# Fitting a minibinder to an EthD domain

A tryptophan lies in a helical patch on this target, an EthD domain-containing protein from Pseudonocardiaceae. Its indole ring offers a binder both a broad nonpolar face and a hydrogen bond donor. The binder here is a 74-residue helical miniprotein. All structures and outcomes below are computed predictions, with no binding measurements behind them.

Target sequence: MIKYIALYRRPSDPDFDARYLASHLPLVAKTPGLVRTELGRVTRTYLPGFLGDAEPHLIAEMYFESHESMRAALRTPEWKAAGENLAEIGGIELVAMFAAEILDYSAPDADR

Starting binder: SKEEIEEIAEEFKKNDGNDEENKKLVRIIERYLREAPITDTVIKRRLESAAEAIKEGDLMMFFVAVSILRKLEQ

The tryptophan is the target's Trp79, and its neighbour Lys80 is held by the binder's Phe12, Asn15 and Asn18. The binder's fourth helix, and the loop leading into it, cover much of the remaining site. Each round mutates the working design, the best binder so far, and is judged against it.

## Round 1: K13D/N18K/D58F/M60F

In the binder, Lys13 rests against the target's Glu84 and Asn18 hydrogen bonds to its Lys80. Binder Asp58 bonds to target Tyr4 and Trp79, while Met60 nestles among target Trp79, Ala82, Gly83 and Met97.

The variant ranks far lower and is discarded. The model cannot place it reliably, so its contacts are unknown. Like charges brought together and crowding by two new rings are both plausible causes.

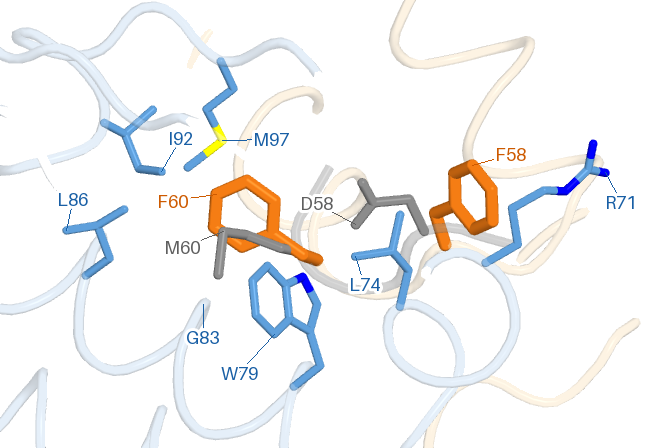
M60F and D58F near target Leu74, Trp79 and Met97, with old side chains in gray, new ones in orange and target residues in blue. Only one of the repeated predictions is pictured each time, with dashes for its possible hydrogen bonds; the discussion ignores those that don't recur across predictions.

## Round 2: M61I/F63L

Binder Met61 touches the target's Met97, and Phe63 lies across the target's Lys80, Gly83 and Glu84.

Predicted affinity holds steady, and the working design stays. Ile61 still meets Met97, while Leu63 exchanges Lys80 for target Ile92. Other nonpolar side chains appear able to serve at these positions.

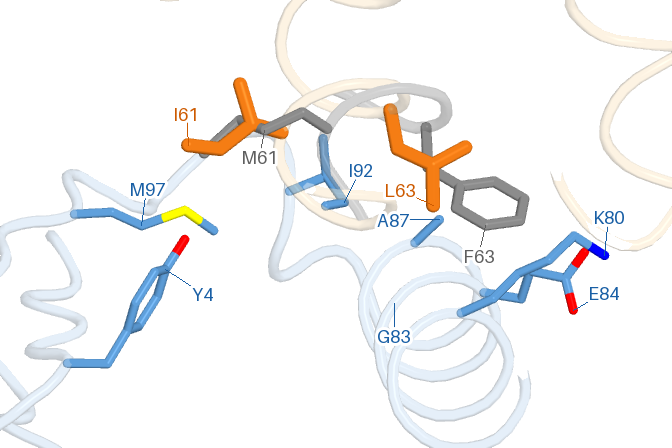
F63L and M61I beside target Gly83, Glu84, Ile92 and Met97.

## Round 3: D58V

The binder's loop residue Asp58 leans on target Leu74 as well as bonding to Tyr4 and Trp79.

Predicted affinity falls, so valine is not kept. It reaches Leu74 but cannot form the side-chain hydrogen bonds. Binder Leu59 also loses its backbone bond to Leu74, suggesting that a polar residue at 58 helps seat the start of the helix.

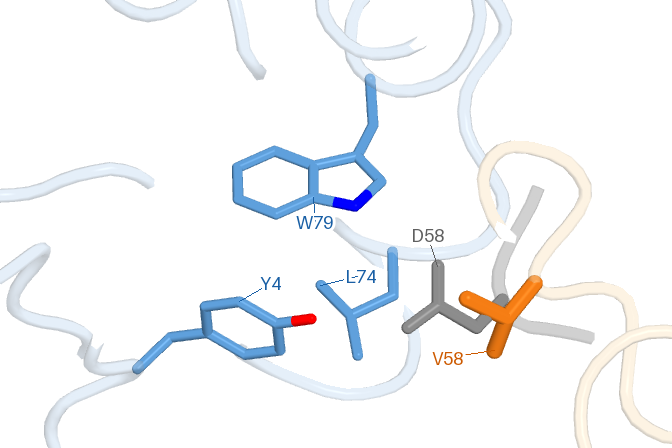
D58V with target Tyr4, Leu74 and Trp79.

## Round 4: G57Q/L59Y/M60L/F63R

Binder Gly57 only grazes target Leu74 and Arg75. Leu59 bonds to the Leu74 backbone and sits against target Arg75 and Lys80, while Met60 and Phe63 both cover target Gly83.

This design is predicted to bind much worse and is dropped. No dependable complex emerges. Reshaping so much of the central surface may spoil the fit, but no single mutation can be blamed.

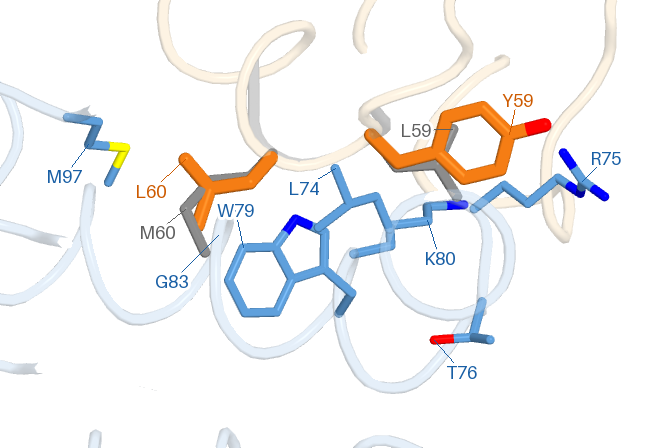
M60L and L59Y near target Arg75, Trp79, Lys80 and Met97.

## Round 5: D58Y/K71E

Binder Asp58 bonds to target Tyr4 and Trp79, and binder Lys71 forms a salt bridge with target Glu93.

Predicted affinity decreases sharply, and neither mutation is retained. Tyr58 gives up both bonds, instead bonding to target Arg71 and lying against Leu74 and Arg75. Glu71 hardly reaches Glu93, whose charge it now shares. Either loss could contribute.

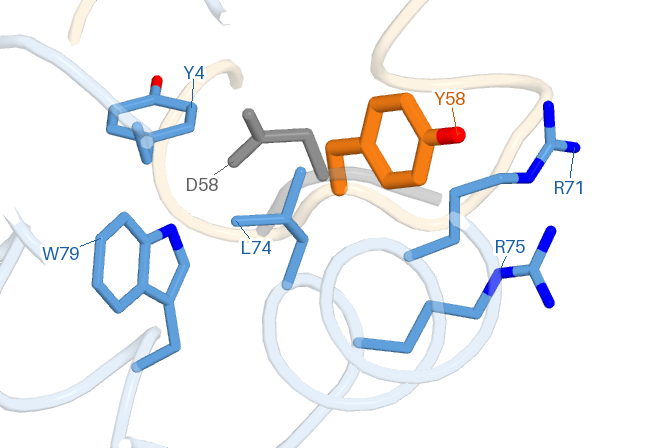
D58Y among target Tyr4, Arg71, Leu74, Arg75 and Trp79.

## Round 6: L59E/M61L

The side chain of binder Leu59 lies against target Arg75 and Lys80, and Met61 contacts target Met97.

The pair ranks lower and is set aside. Glu59 keeps leucine's contacts but makes no salt bridge with either basic residue, and Leu61 only brushes Met97. The cost may come from weaker packing at 61, a partly buried charge at 59, or both.

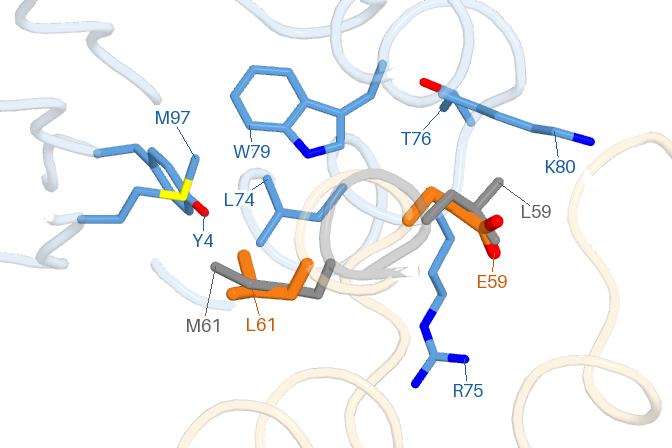
L59E and M61L with target Arg75, Lys80 and Met97.

## Round 7: D58N

Binder Asp58, which bonds to target Tyr4 and Trp79 beside Leu74, becomes an amide of almost the same shape.

Predicted affinity rises, and D58N enters the working design. The contacts are unchanged and so do not explain the gain. A neutral amide probably costs less to strip of water than a carboxylate, while still making hydrogen bonds.

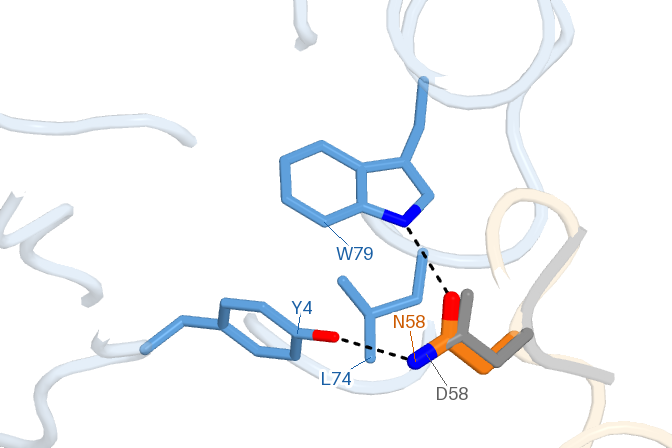
D58N beside target Tyr4, Leu74 and Trp79.

## Round 8: K13Q

Lys13, in the binder's first helix, rests against target Glu84.

The variant ranks about level, so lysine stays. Gln13 keeps the contact and adds a hydrogen bond to Glu84, which may simply offset the lost attraction between charges.

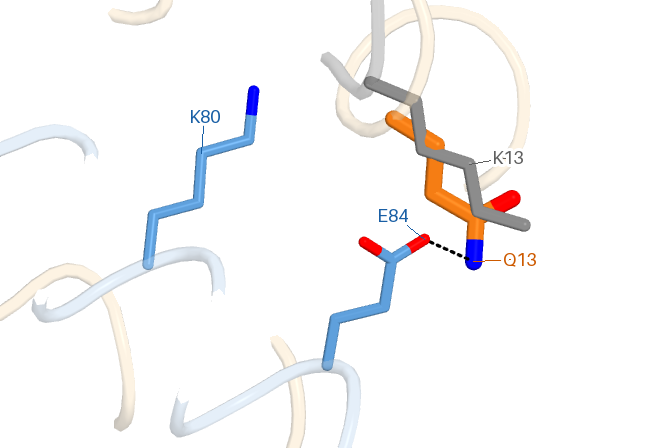
K13Q near target Lys80 and Glu84.

## Round 9: F12W/N58D

Binder Phe12 holds target Lys80 through both packing and a backbone hydrogen bond. Asn58 bonds to target Tyr4 and Trp79.

Predicted affinity falls steeply, and both mutations are rejected. Trp12 keeps the old contacts, but Asp58 misses Tyr4. Lys80 loses its bond to binder Asn18 and pairs with binder Asp16. Undoing round 7 probably explains some of the drop, and the larger ring may disturb the arrangement around Lys80.

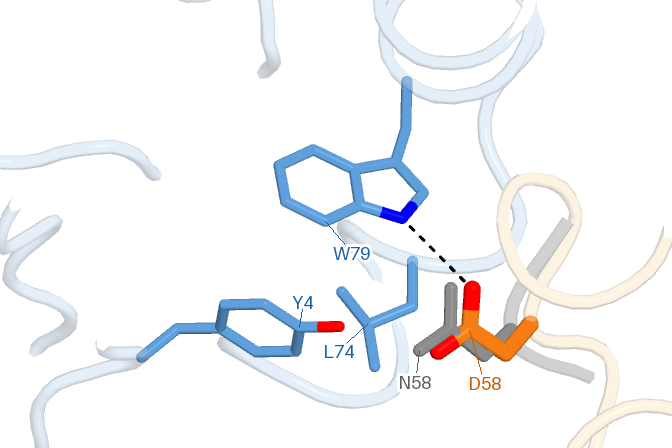
N58D with target Tyr4, Leu74 and Trp79.

## Round 10: N58Q

Binder Asn58, in contact with target Tyr4, Leu74 and Trp79, is lengthened by one methylene group.

The design is predicted to bind about as well, and asparagine remains. Gln58 preserves all these contacts, and binder Phe63 now reaches target Ile92. The neutral amide seems to matter more than its exact reach.

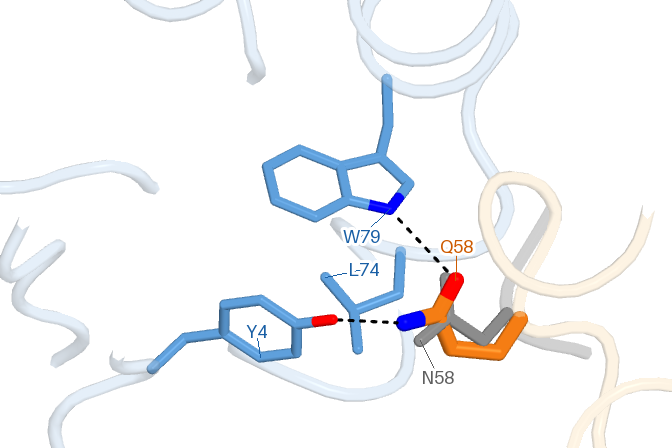
N58Q next to target Tyr4, Leu74 and Trp79.

## Round 11: I8V/S67E

Binder Ile8 has no lasting contact with the target. Ser67, bonded to target Glu93 in the starting model, only skims Ile92 and Glu93 in the working design.

This variant ranks higher and becomes the working design. Val8 stays off the interface, while Glu67 settles against Ile92. Its longer side chain may cover that nonpolar residue better, though an internal effect of I8V cannot be excluded.

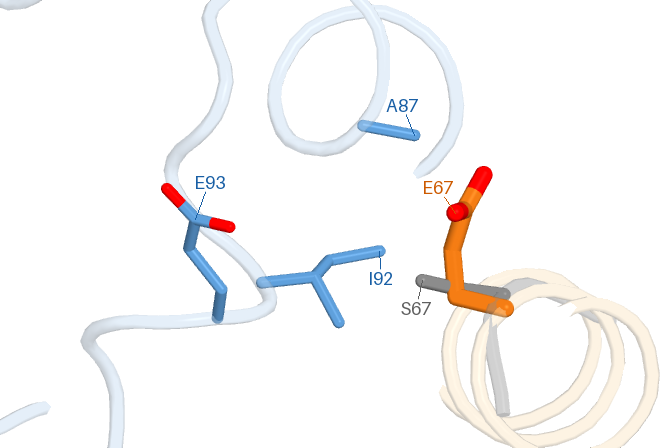
S67E near target Ala87, Ile92 and Glu93.

## Round 12: K55R/E56F/V64F/E67N

Binder Lys55 makes no consistent target contact, and Glu56 has a backbone hydrogen bond with target Arg75. Val64 and Glu67 both touch target Ile92.

The result ranks much lower and is not pursued. Phe56 trades Arg75 for target His67, Arg71 and Leu74. Phe64 spreads over target Leu86, Ile92, Val95 and Met97, Asn67 bonds to target Glu93, and Arg55 remains uninvolved. The added contacts do not account for the loss, but the bulky rings may push the binder out of its preferred position.

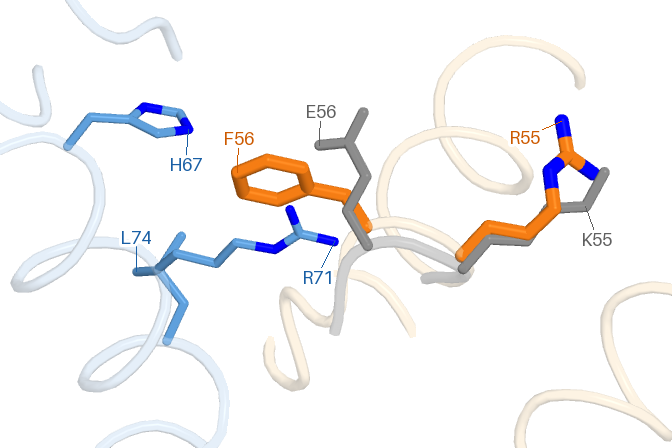
E56F and K55R near target His67, Arg71 and Leu74.

## Round 13: L25M/A53Q/V64A/V66A

Of these binder residues, only Val64 steadily touches the target, at Ile92.

Predicted affinity increases, and all four mutations are carried forward. Ala64 still meets Ile92, and the others remain off the interface. Binder Arg46 now bonds to the backbone of target Ile92 and Val95, although Asn58 loses its bond to target Tyr4. Smaller side chains may let the binder settle so that Arg46 can reach, but the individual contributions are unresolved.

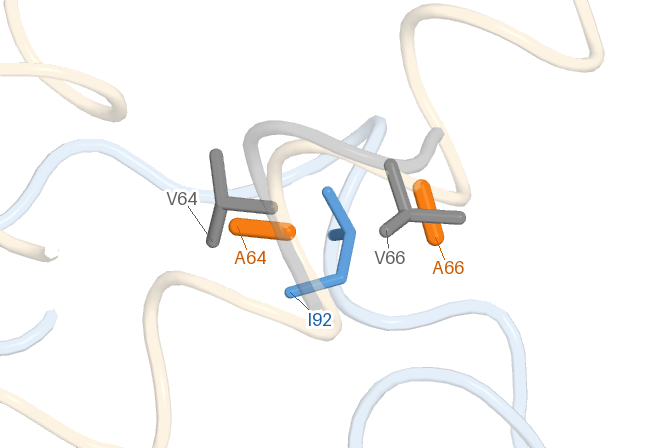
V64A and V66A with target Ile92.

## Round 14: D16F

Asp16 sits in a binder loop and has no persistent target partner.

The mutant is predicted to bind worse, so aspartate stays. Phe16 reaches target Thr76 and Pro77, but binder Asn18 no longer packs against target Lys80. The ring may distort this loop, and it also removes a negative charge near the lysine.

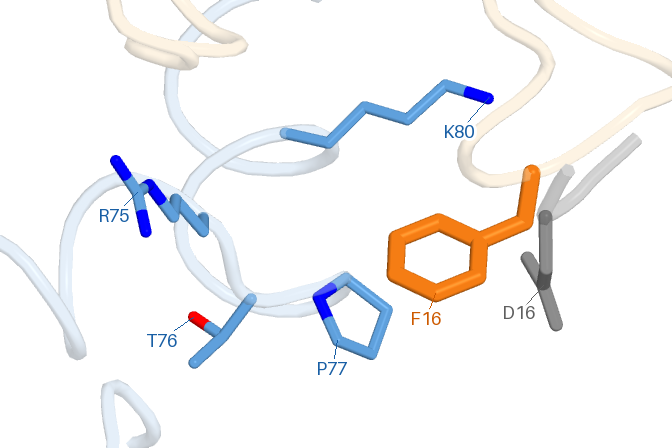
D16F beside target Arg75, Thr76, Pro77 and Lys80.

## Round 15: L59A

Binder Leu59 bonds to the backbone of target Leu74 and lies against Arg75 and Lys80.

Predicted affinity decreases, and leucine is retained. Ala59 keeps the backbone bond and the Lys80 contact but falls short of Arg75, and binder Asn18 loses its packing against Lys80. Leucine's bulk probably fills space along the nonpolar stems of these basic residues.

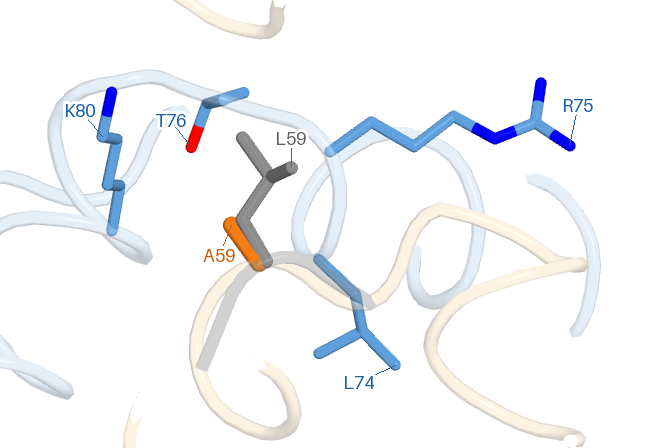
L59A with target Leu74, Arg75 and Lys80.

## Round 16: I43T/A65G

Neither Ile43 in the binder's third helix nor Ala65 in its fourth has a steady target contact.

The ranking is essentially unchanged, and the working design stands. Both replacements stay off the interface, and binder Met61 picks up a contact with target Met97 to no evident benefit.

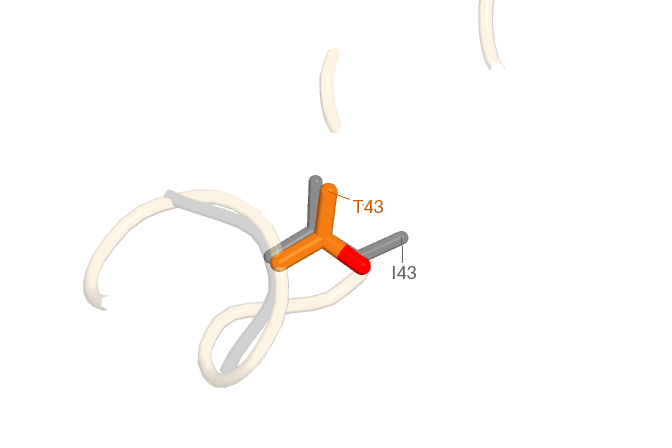
I43T, with no target residue close enough to be drawn.

## Round 17: L59P

Binder Leu59 begins the fourth helix, lying against target Arg75 and Lys80 with its backbone bonded to target Leu74.

The proline variant ranks lower and is discarded. It touches Arg75, Lys80 and target Trp79, but the backbone bond disappears, as expected for a residue with no amide hydrogen. Binder Asn58 and Asn18 also lose their packing against Leu74 and Lys80, respectively. The missing bond probably loosens this part of the interface.

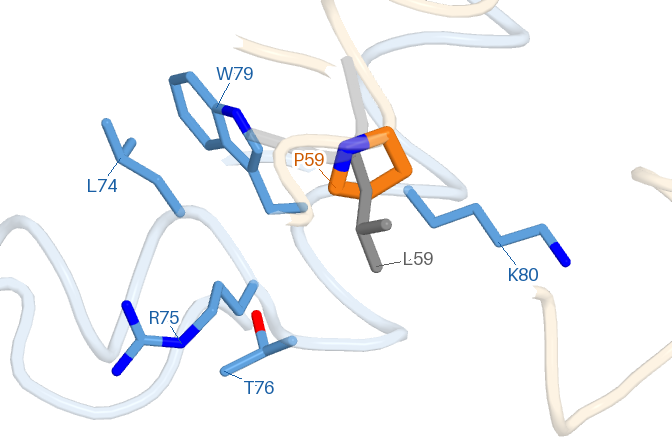
L59P among target Leu74, Arg75, Trp79 and Lys80.

## The final design

The best design is that of round 13, carrying I8V/L25M/A53Q/D58N/V64A/V66A/S67E. It ranks far higher than the starting binder, and its interface is modelled with confidence.

Final binder: SKEEIEEVAEEFKKNDGNDEENKKMVRIIERYLREAPITDTVIKRRLESAAEQIKEGNLMMFFAAAEILRKLEQ

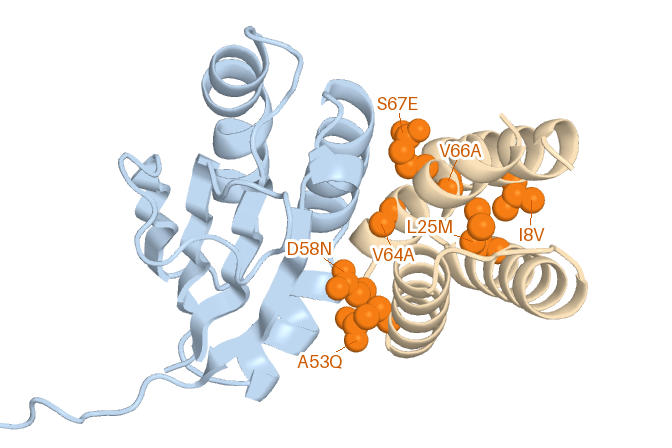
The final complex, with the target in pale blue, the binder in pale orange and side chains that differ from the start as orange spheres.

## What this target wants

The predictions favor a neutral amide, asparagine or glutamine, at binder position 58, bonded to target Trp79. At 59 they favor leucine, which combines a backbone bond to target Leu74 with packing against Arg75 and Lys80. Binder Met60 and Phe63 cover the surface around target Gly83. Leucine appears tolerated at 63, whereas Met60 is never varied alone.

Near target Ile92, the favored design has a small alanine at 64, glutamate at 67 and Arg46 bonded to the target backbone, though these features arise in combined changes. It also keeps binder Phe12, Asn15 and Asn18 around target Lys80, and binder Lys71 paired with target Glu93.

The predictions argue against aspartate or valine at 58, alanine or proline at 59, and phenylalanine at 16. Every variant that introduces an aromatic ring ranks lower, although most carry other mutations too. On this surface, preserving the fit around target Trp79 and Lys80 appears to count for more than adding bulk.